Edits to a minibinder against ZMO1353

The target is the UPF0303 protein ZMO1353 from Zymomonas mobilis subsp. mobilis.

Target sequence: MGNLQQLALDADIAAVKQQEKLLRLPEFNEDIAWQLGSYIRQIAVQKNYPIAITVARFNQPLFYCAMPNSSPDNKNWLRRKAATVAHYYTSSYAVGLKLKKKGVTTLSGYGLDDKDYATHGGAFPITVEKAGIVGYIAVSGLDQRDDHALVVQALAVHLGLPAEKTALEYLTQDSLGKARLDETIV

Starting binder sequence: MSALEKLIDALERLEARSSDPDVRAFARRQLAKARRRRAAGDDDPALNDATLEFVDSINDTLRENQ

The predicted pose of the binder on its target:
Amino acid sequence: MGNLQQLALDADIAAVKQQEKLLRLPEFNEDIAWQLGSYIRQIAVQKNYPIAITVARFNQPLFYCAMPNSSPDNKNWLRRKAATVAHYYTSSYAVGLKLKKKGVTTLSGYGLDDKDYATHGGAFPITVEKAGIVGYIAVSGLDQRDDHALVVQALAVHLGLPAEKTALEYLTQDSLGKARLDETIV
Amino acid sequence: MSALEKLIDALERLEARSSDPDVRAFARRQLAKARRRRAAGDDDPALNDATLEFVDSINDTLRENQ
Repeated sequence: MGNLQQLALDADIAAVKQQEKLLRLPEFNEDIAWQLGSYIRQIAVQKNYPIAITVARFNQPLFYCAMPNSSPDNKNWLRRKAATVAHYYTSSYAVGLKLKKKGVTTLSGYGLDDKDYATHGGAFPITVEKAGIVGYIAVSGLDQRDDHALVVQALAVHLGLPAEKTALEYLTQDSLGKARLDETIV
Repeated sequence: MSALEKLIDALERLEARSSDPDVRAFARRQLAKARRRRAAGDDDPALNDATLEFVDSINDTLRENQ
């Protein structure tokens, strides 16, 4: 029992590790931040996504955009997701998957307050070849797995990588009500 | 056997032995992805750890259902 949910969790953990190895930029600057953020905005216009988008160095915002029907709460989610990336040097989705595998839902057992840290998908480290992790790209306003997938897609397209190298698996049917790993919109 | 070949083998066993049609469908989709990686020569050693962790998860699932 629960085999599909456990397998899907472990497949996502593996896929996110692969994403982190592949999605490294040769350089990162203000023009690249604009290109990444603008790409996500174009998708949000086409799909009518009510999201907020940010691309930043850890100490310097470089791009921010709020789409129609997004909310001020999305900005708070972006900040908290980004804080998780800054602390763990991995995506906020990856942290959440590891917690879920341990049977816990928050970082409070590790001394990190939920008001300051979110472990929901949507923030991904900006890693520069030879410089390391320097910032983040983040989205809030969809189901957390879709928020994560959107930032991954933006990085992959920027790098010219085929979508299948970094895409998460989406189940075609949720007949058991548990096919998706997380259905919470954040 | 390479990490990718171990993954394909584990997924083939998962598809063949699982009584759950949703697990079999999951295994088929994962197999299609892994076989495309093999055909493309995509065996970057940096990905081996992630691949082998997934293999372990599949093998654990198969053992728990016996």

All structures and binding effects described here are computed rather than measured.

(1) For the A50G, D56R, S57F mutant, predicted binding is worse than for the starting binder, which remains the current lead. On binder helix 3, Phe57 packs against target Asp10 and Lys101 but gives up the serine's hydrogen bond to Asp10. Gly50 loses most of the alanine's contact with target Ala14 and Lys17, and position 56 stays off the interface. These losses may outweigh the added ring.

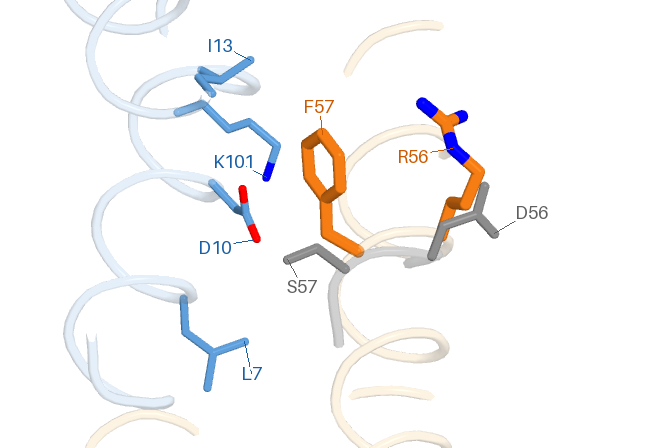
S57F and D56R are shown with target Leu7, Asp10, Ile13 and Lys101, with old side chains in gray, new ones in orange and target residues in blue. Throughout, dashed lines are the polar contacts of just the one model drawn; the text follows the consensus of the predictions, so the two can differ.

(2) The sequence containing Q30F, E53D and R63E is predicted to bind far more tightly and becomes the current lead. On binder helix 2, Gln30 only grazes target Ala11 and Glu169, whereas Phe30 packs against both. Asp53 keeps the salt bridge to target Lys17, and position 63 makes no lasting contact. The ring plausibly fills an underpacked spot, although its effect is not isolated.

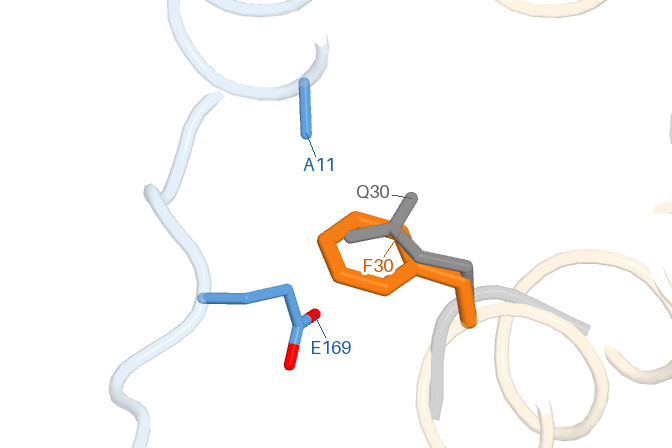
Q30F is shown with target Ala11 and Glu169.

(3) Here A50G, S57F, T61F and E64R are examined. Predicted binding is enhanced, and this mutant becomes the current lead. Phe57 trades the serine's hydrogen bond for packing across target Asp10 and Ile13, while Phe61 takes over the threonine's contacts with target Asn3 and Leu7. Gly50 and Arg64 make only marginal contact. Binder Asp44 and Asp49 gain salt bridges to target Lys165 and Lys21, respectively. Since A50G and S57F also occur in mutant 1, the accompanying changes seem to matter.

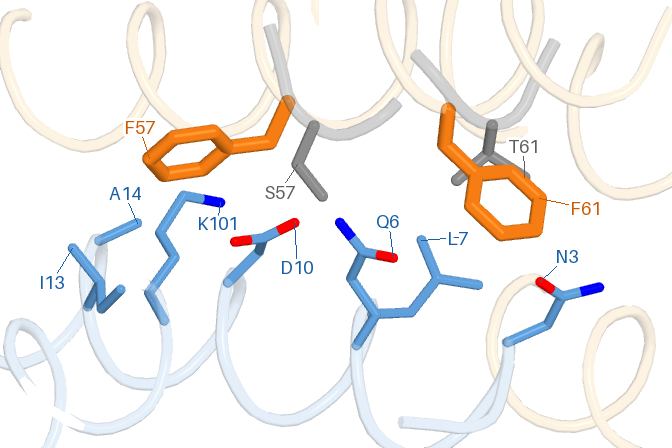
S57F and T61F are shown with target Asn3, Leu7, Asp10 and Ile13.

(4) Together, F30Q, F57S, F61H and R64E are predicted to make a far looser binder than the current lead, and are dropped. Gln30 loses the packing against target Ala11 and Glu169, and binder Arg29 loses its salt bridge to the latter. Ser57 regains its hydrogen bond to target Asp10 but leaves Ile13. His61 retains the ring's partners, and Glu64 is off the interface. The restored bond apparently cannot offset the lost nonpolar surface.

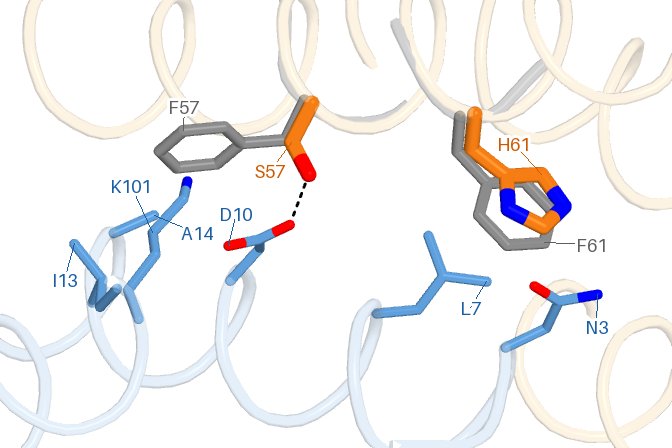
F57S and F61H are shown with target Asn3, Leu7, Asp10 and Ile13.

(5) For the K33H, A46Y, L47G, F61L mutant, modelled binding is far worse, so the current lead stands. In the lead, Lys33 pairs with target Glu169, Leu47 rests against target Gln18 and Leu22, and Phe61 covers target Asn3 and Leu7, while Ala46 is peripheral. Losing charge and bulk may be responsible, but the mutant cannot be placed reliably, so its contacts are unknown.

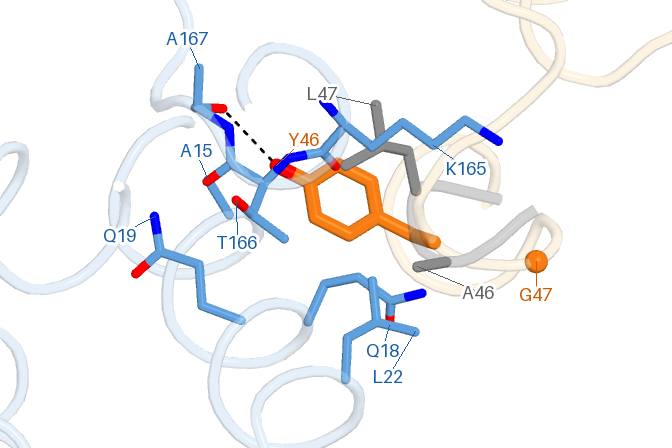
A46Y and L47G are shown with target Gln18, Leu22 and Lys165, with the old binder superimposed on the new pose.

(6) The sequence containing K33S, G50A and F54I is expected to bind far more loosely and is set aside. Serine cannot reproduce the salt bridge from Lys33 to target Glu169, and branched isoleucine may fit target Ala11 and Ala14 less well than a flat ring. Ala50 adds a methyl group near target Lys17. No dependable bound structure emerges to separate these effects.

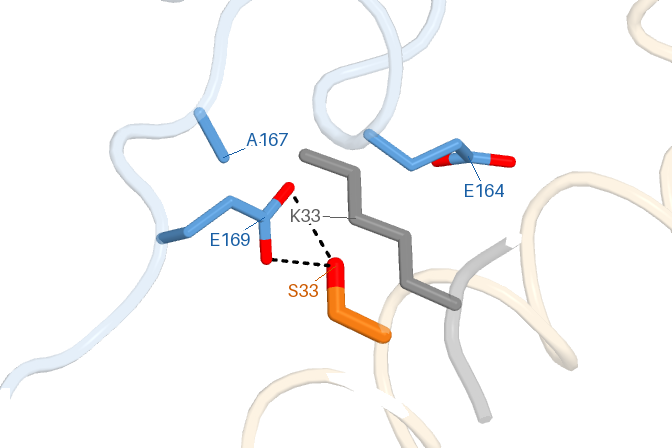
K33S is shown with target Glu164, Ala167 and Glu169.

(7) Here F30N, R36N and D44Y are examined. Computed binding is greatly diminished, and the current lead is kept. The edits remove the ring lying against target Ala11 and Glu169, along with the charges that pair binder Arg36 with target Glu164 and binder loop residue Asp44 with target Lys165. Any of these losses could contribute, and the mutant's placement is uncertain.

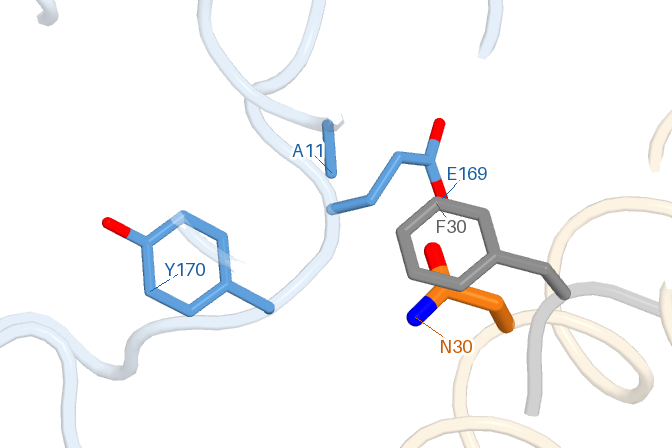
F30N is shown with target Ala11, Glu169 and Tyr170.

(8) F30L, K33H, L47W and F54M are predicted to leave the binder about as tight as the current lead, which is retained. The binder shifts on the target. Leu30 and His33 leave target Glu169 for the region around Thr172, and Met54 keeps target Ala11 but not Ala14. Trp47 still meets target Leu22 and also reaches Leu161, Pro162, Lys165 and Thr166. The new contacts may roughly balance those lost.

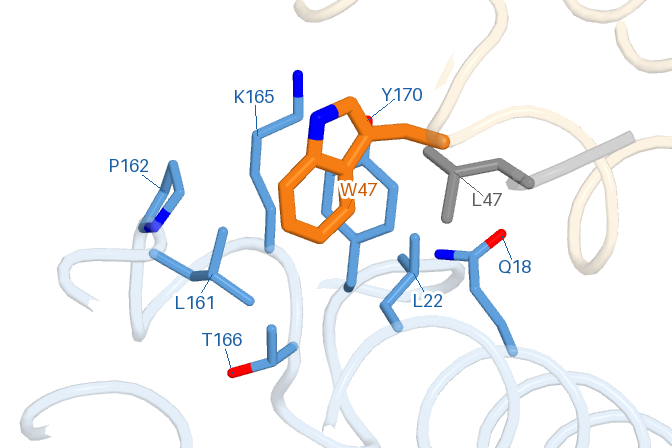
L47W is shown with target Gln18, Leu22, Leu161, Pro162, Lys165 and Thr166.

(9) For the L14F, D22W, R29S, A46L mutant, predicted binding is far worse, and the edits are discarded. Trp22, on binder helix 2, extends beyond target Leu4 to Leu7, Leu171, Leu176, Arg180 and Leu181. Phe14 stays against target Leu7, and Leu46 remains peripheral. However, Ser29 offers target Glu169 a hydrogen bond in place of a salt bridge, and binder Asp44 loses its pairing with target Lys165. Added hydrophobic contact apparently does not compensate.

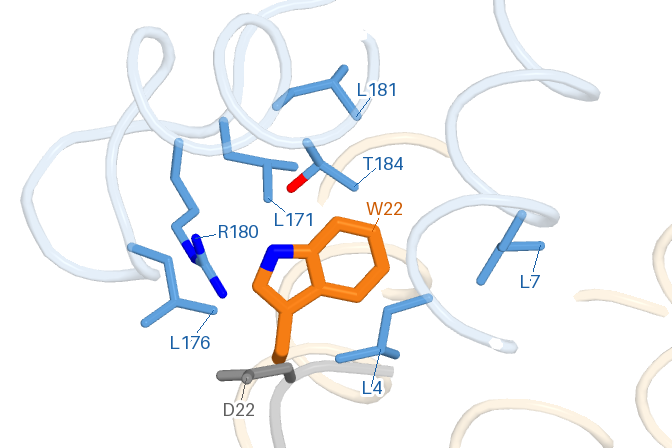
D22W is shown with target Leu4, Leu7, Leu171, Leu176, Arg180 and Leu181.

(10) The sequence containing A3P, E15Y and V23I is predicted to bind more tightly and becomes the current lead. Positions 3 and 15, on binder helix 1, have no persistent target contact before or after editing. The slightly larger Ile23 sits against target Leu7, as valine does. The contacts do not explain the gain.

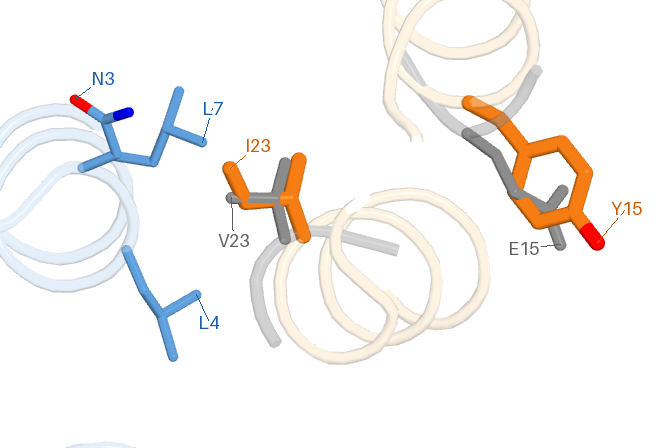
V23I and E15Y are shown with target Asn3, Leu4 and Leu7.

(11) Here K6R, S18R and T51L are examined. Modelled binding is sharply diminished, leaving the current lead in place. Binder Lys6 and Ser18 lie off the interface, but Thr51 forms a hydrogen bond to target Gln18 that a leucine side chain cannot make. That loss is a plausible cause, though the mutant's bound arrangement is unresolved.

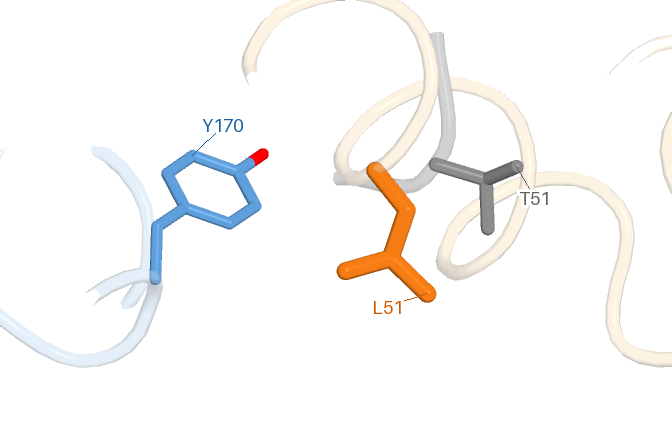
T51L is shown with target Tyr170, with the old binder superimposed on the new pose.

(12) A25E, K33E and T51L are expected to make a far looser binder than the current lead, and are not kept. Glu25 puts a charge where alanine meets the nonpolar target Leu181, Glu33 may repel target Glu169, and Leu51 again lacks the hydroxyl for bonding to target Gln18. Without a reliable placement, these explanations rest on the lead's contacts alone.

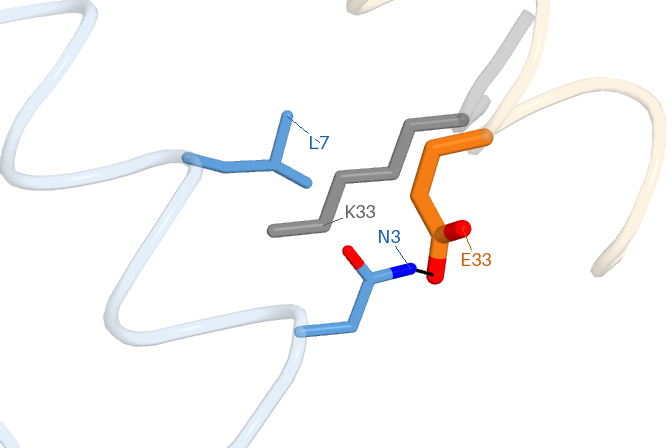
K33E is shown with target Asn3 and Leu7, with the old binder superimposed on the new pose.

(13) For the F26W, R29D, L47A mutant, computed binding is far worse, and the current lead stands. Trp26 keeps target Leu4, Leu7 and Ala11 while exchanging Leu181 for Leu171. Asp29 forfeits the salt bridge to target Glu169 and bonds to the backbone of target Thr172 instead. Ala47 loses hold of target Gln18 and Leu22. Charge reversal and lost packing may both contribute.

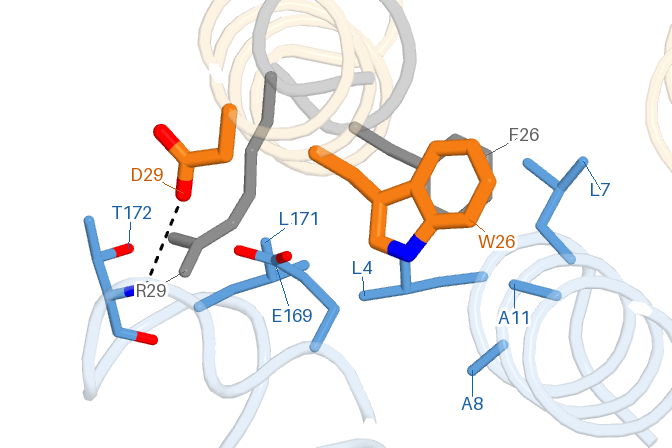
F26W and R29D are shown with target Leu4, Leu7, Ala11, Glu169, Leu171 and Thr172.

(14) The sequence containing L47A, F57A and N65R is predicted to bind far more loosely and is dropped. The alanines shorten helix 3 side chains that cover target Gln18 and Leu22 (Leu47) and target Asp10 and Ile13 (Phe57), whereas binder Asn65 only skims target Asn3. Lost packing is a reasonable inference, but the mutant's own contacts cannot be established.

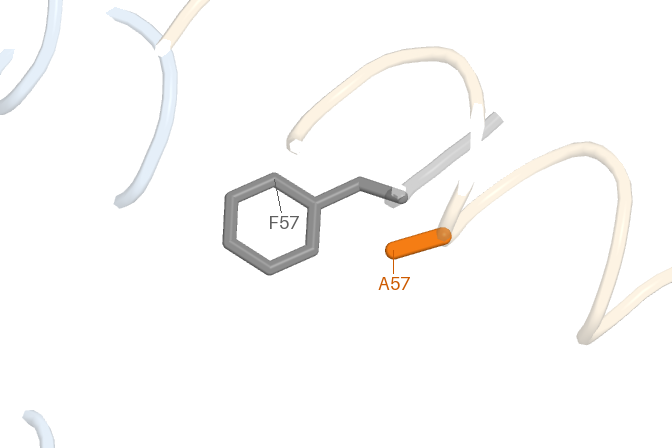
F57A is shown with the old binder superimposed on the new pose.

(15) Here Y15F, R29D, F30Q and G50A are examined. Predicted binding is greatly diminished, and the current lead is kept. Asp29 leaves target Glu169 for Tyr170, Leu171 and Thr172, and Gln30 loses the ring's packing. Ala50 gains contact with target Lys17 and Gln18, while Phe15 stays off the interface. As in mutant 4, a weaker hold around target Ala11 and Glu169 may underlie the decline.

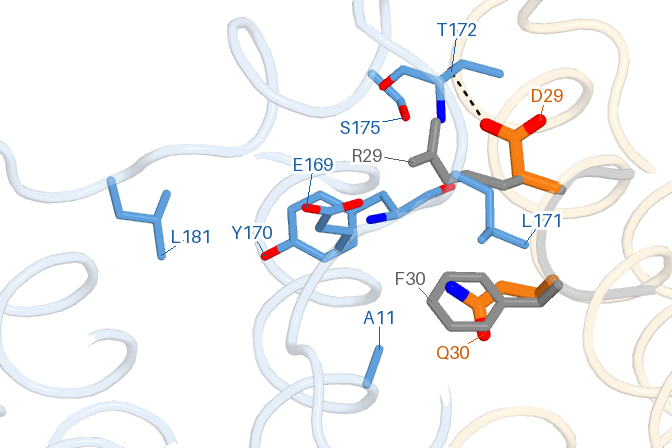
R29D and F30Q are shown with target Ala11, Glu169, Tyr170, Leu171 and Thr172.

The best design is mutant 10, which is predicted to bind far better than the starting binder and has a confidently modelled interface. It carries A3P, E15Y, V23I, Q30F, A50G, E53D, S57F, T61F, R63E and E64R.

Final binder sequence: MSPLEKLIDALERLYARSSDPDIRAFARRFLAKARRRRAAGDDDPALNDGTLDFVDFINDFLERNQ

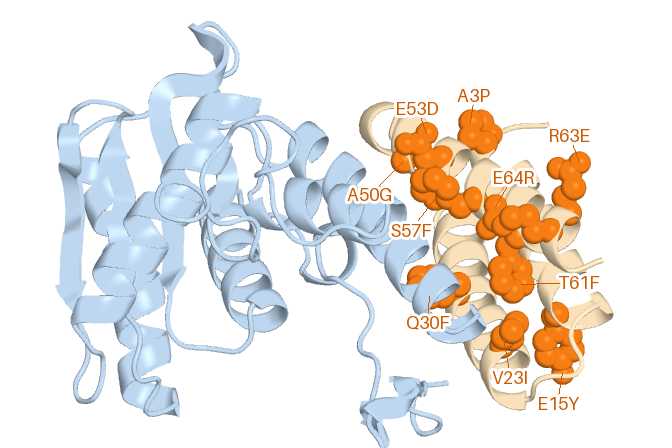
The final complex is shown with the target in pale blue, the binder in pale orange and side chains that differ from the start as orange spheres.

Because every mutant combines edits, preferences at single positions remain inferences. The predictions favor nonpolar coverage of the target's helical stretch from Asn3 to Leu22, supplied by binder phenylalanines at 26, 30, 54, 57 and 61 and by Leu14, Ile23 and Leu47. Binder Thr51 adds a hydrogen bond to target Gln18.

Around this core, they favor complementary charges. Binder Arg29 and Lys33 face target Glu169, and binder Arg36 faces target Glu164, while binder Asp44, Asp49 and Asp53 pair with target Lys165, Lys21 and Lys17, respectively. The predictions disfavor designs with a polar amide at binder position 30, acids at 29 or 33, very small residues at 47, or leucine at 51, as well as those that gain hydrophobic bulk at 22 while giving up salt bridges.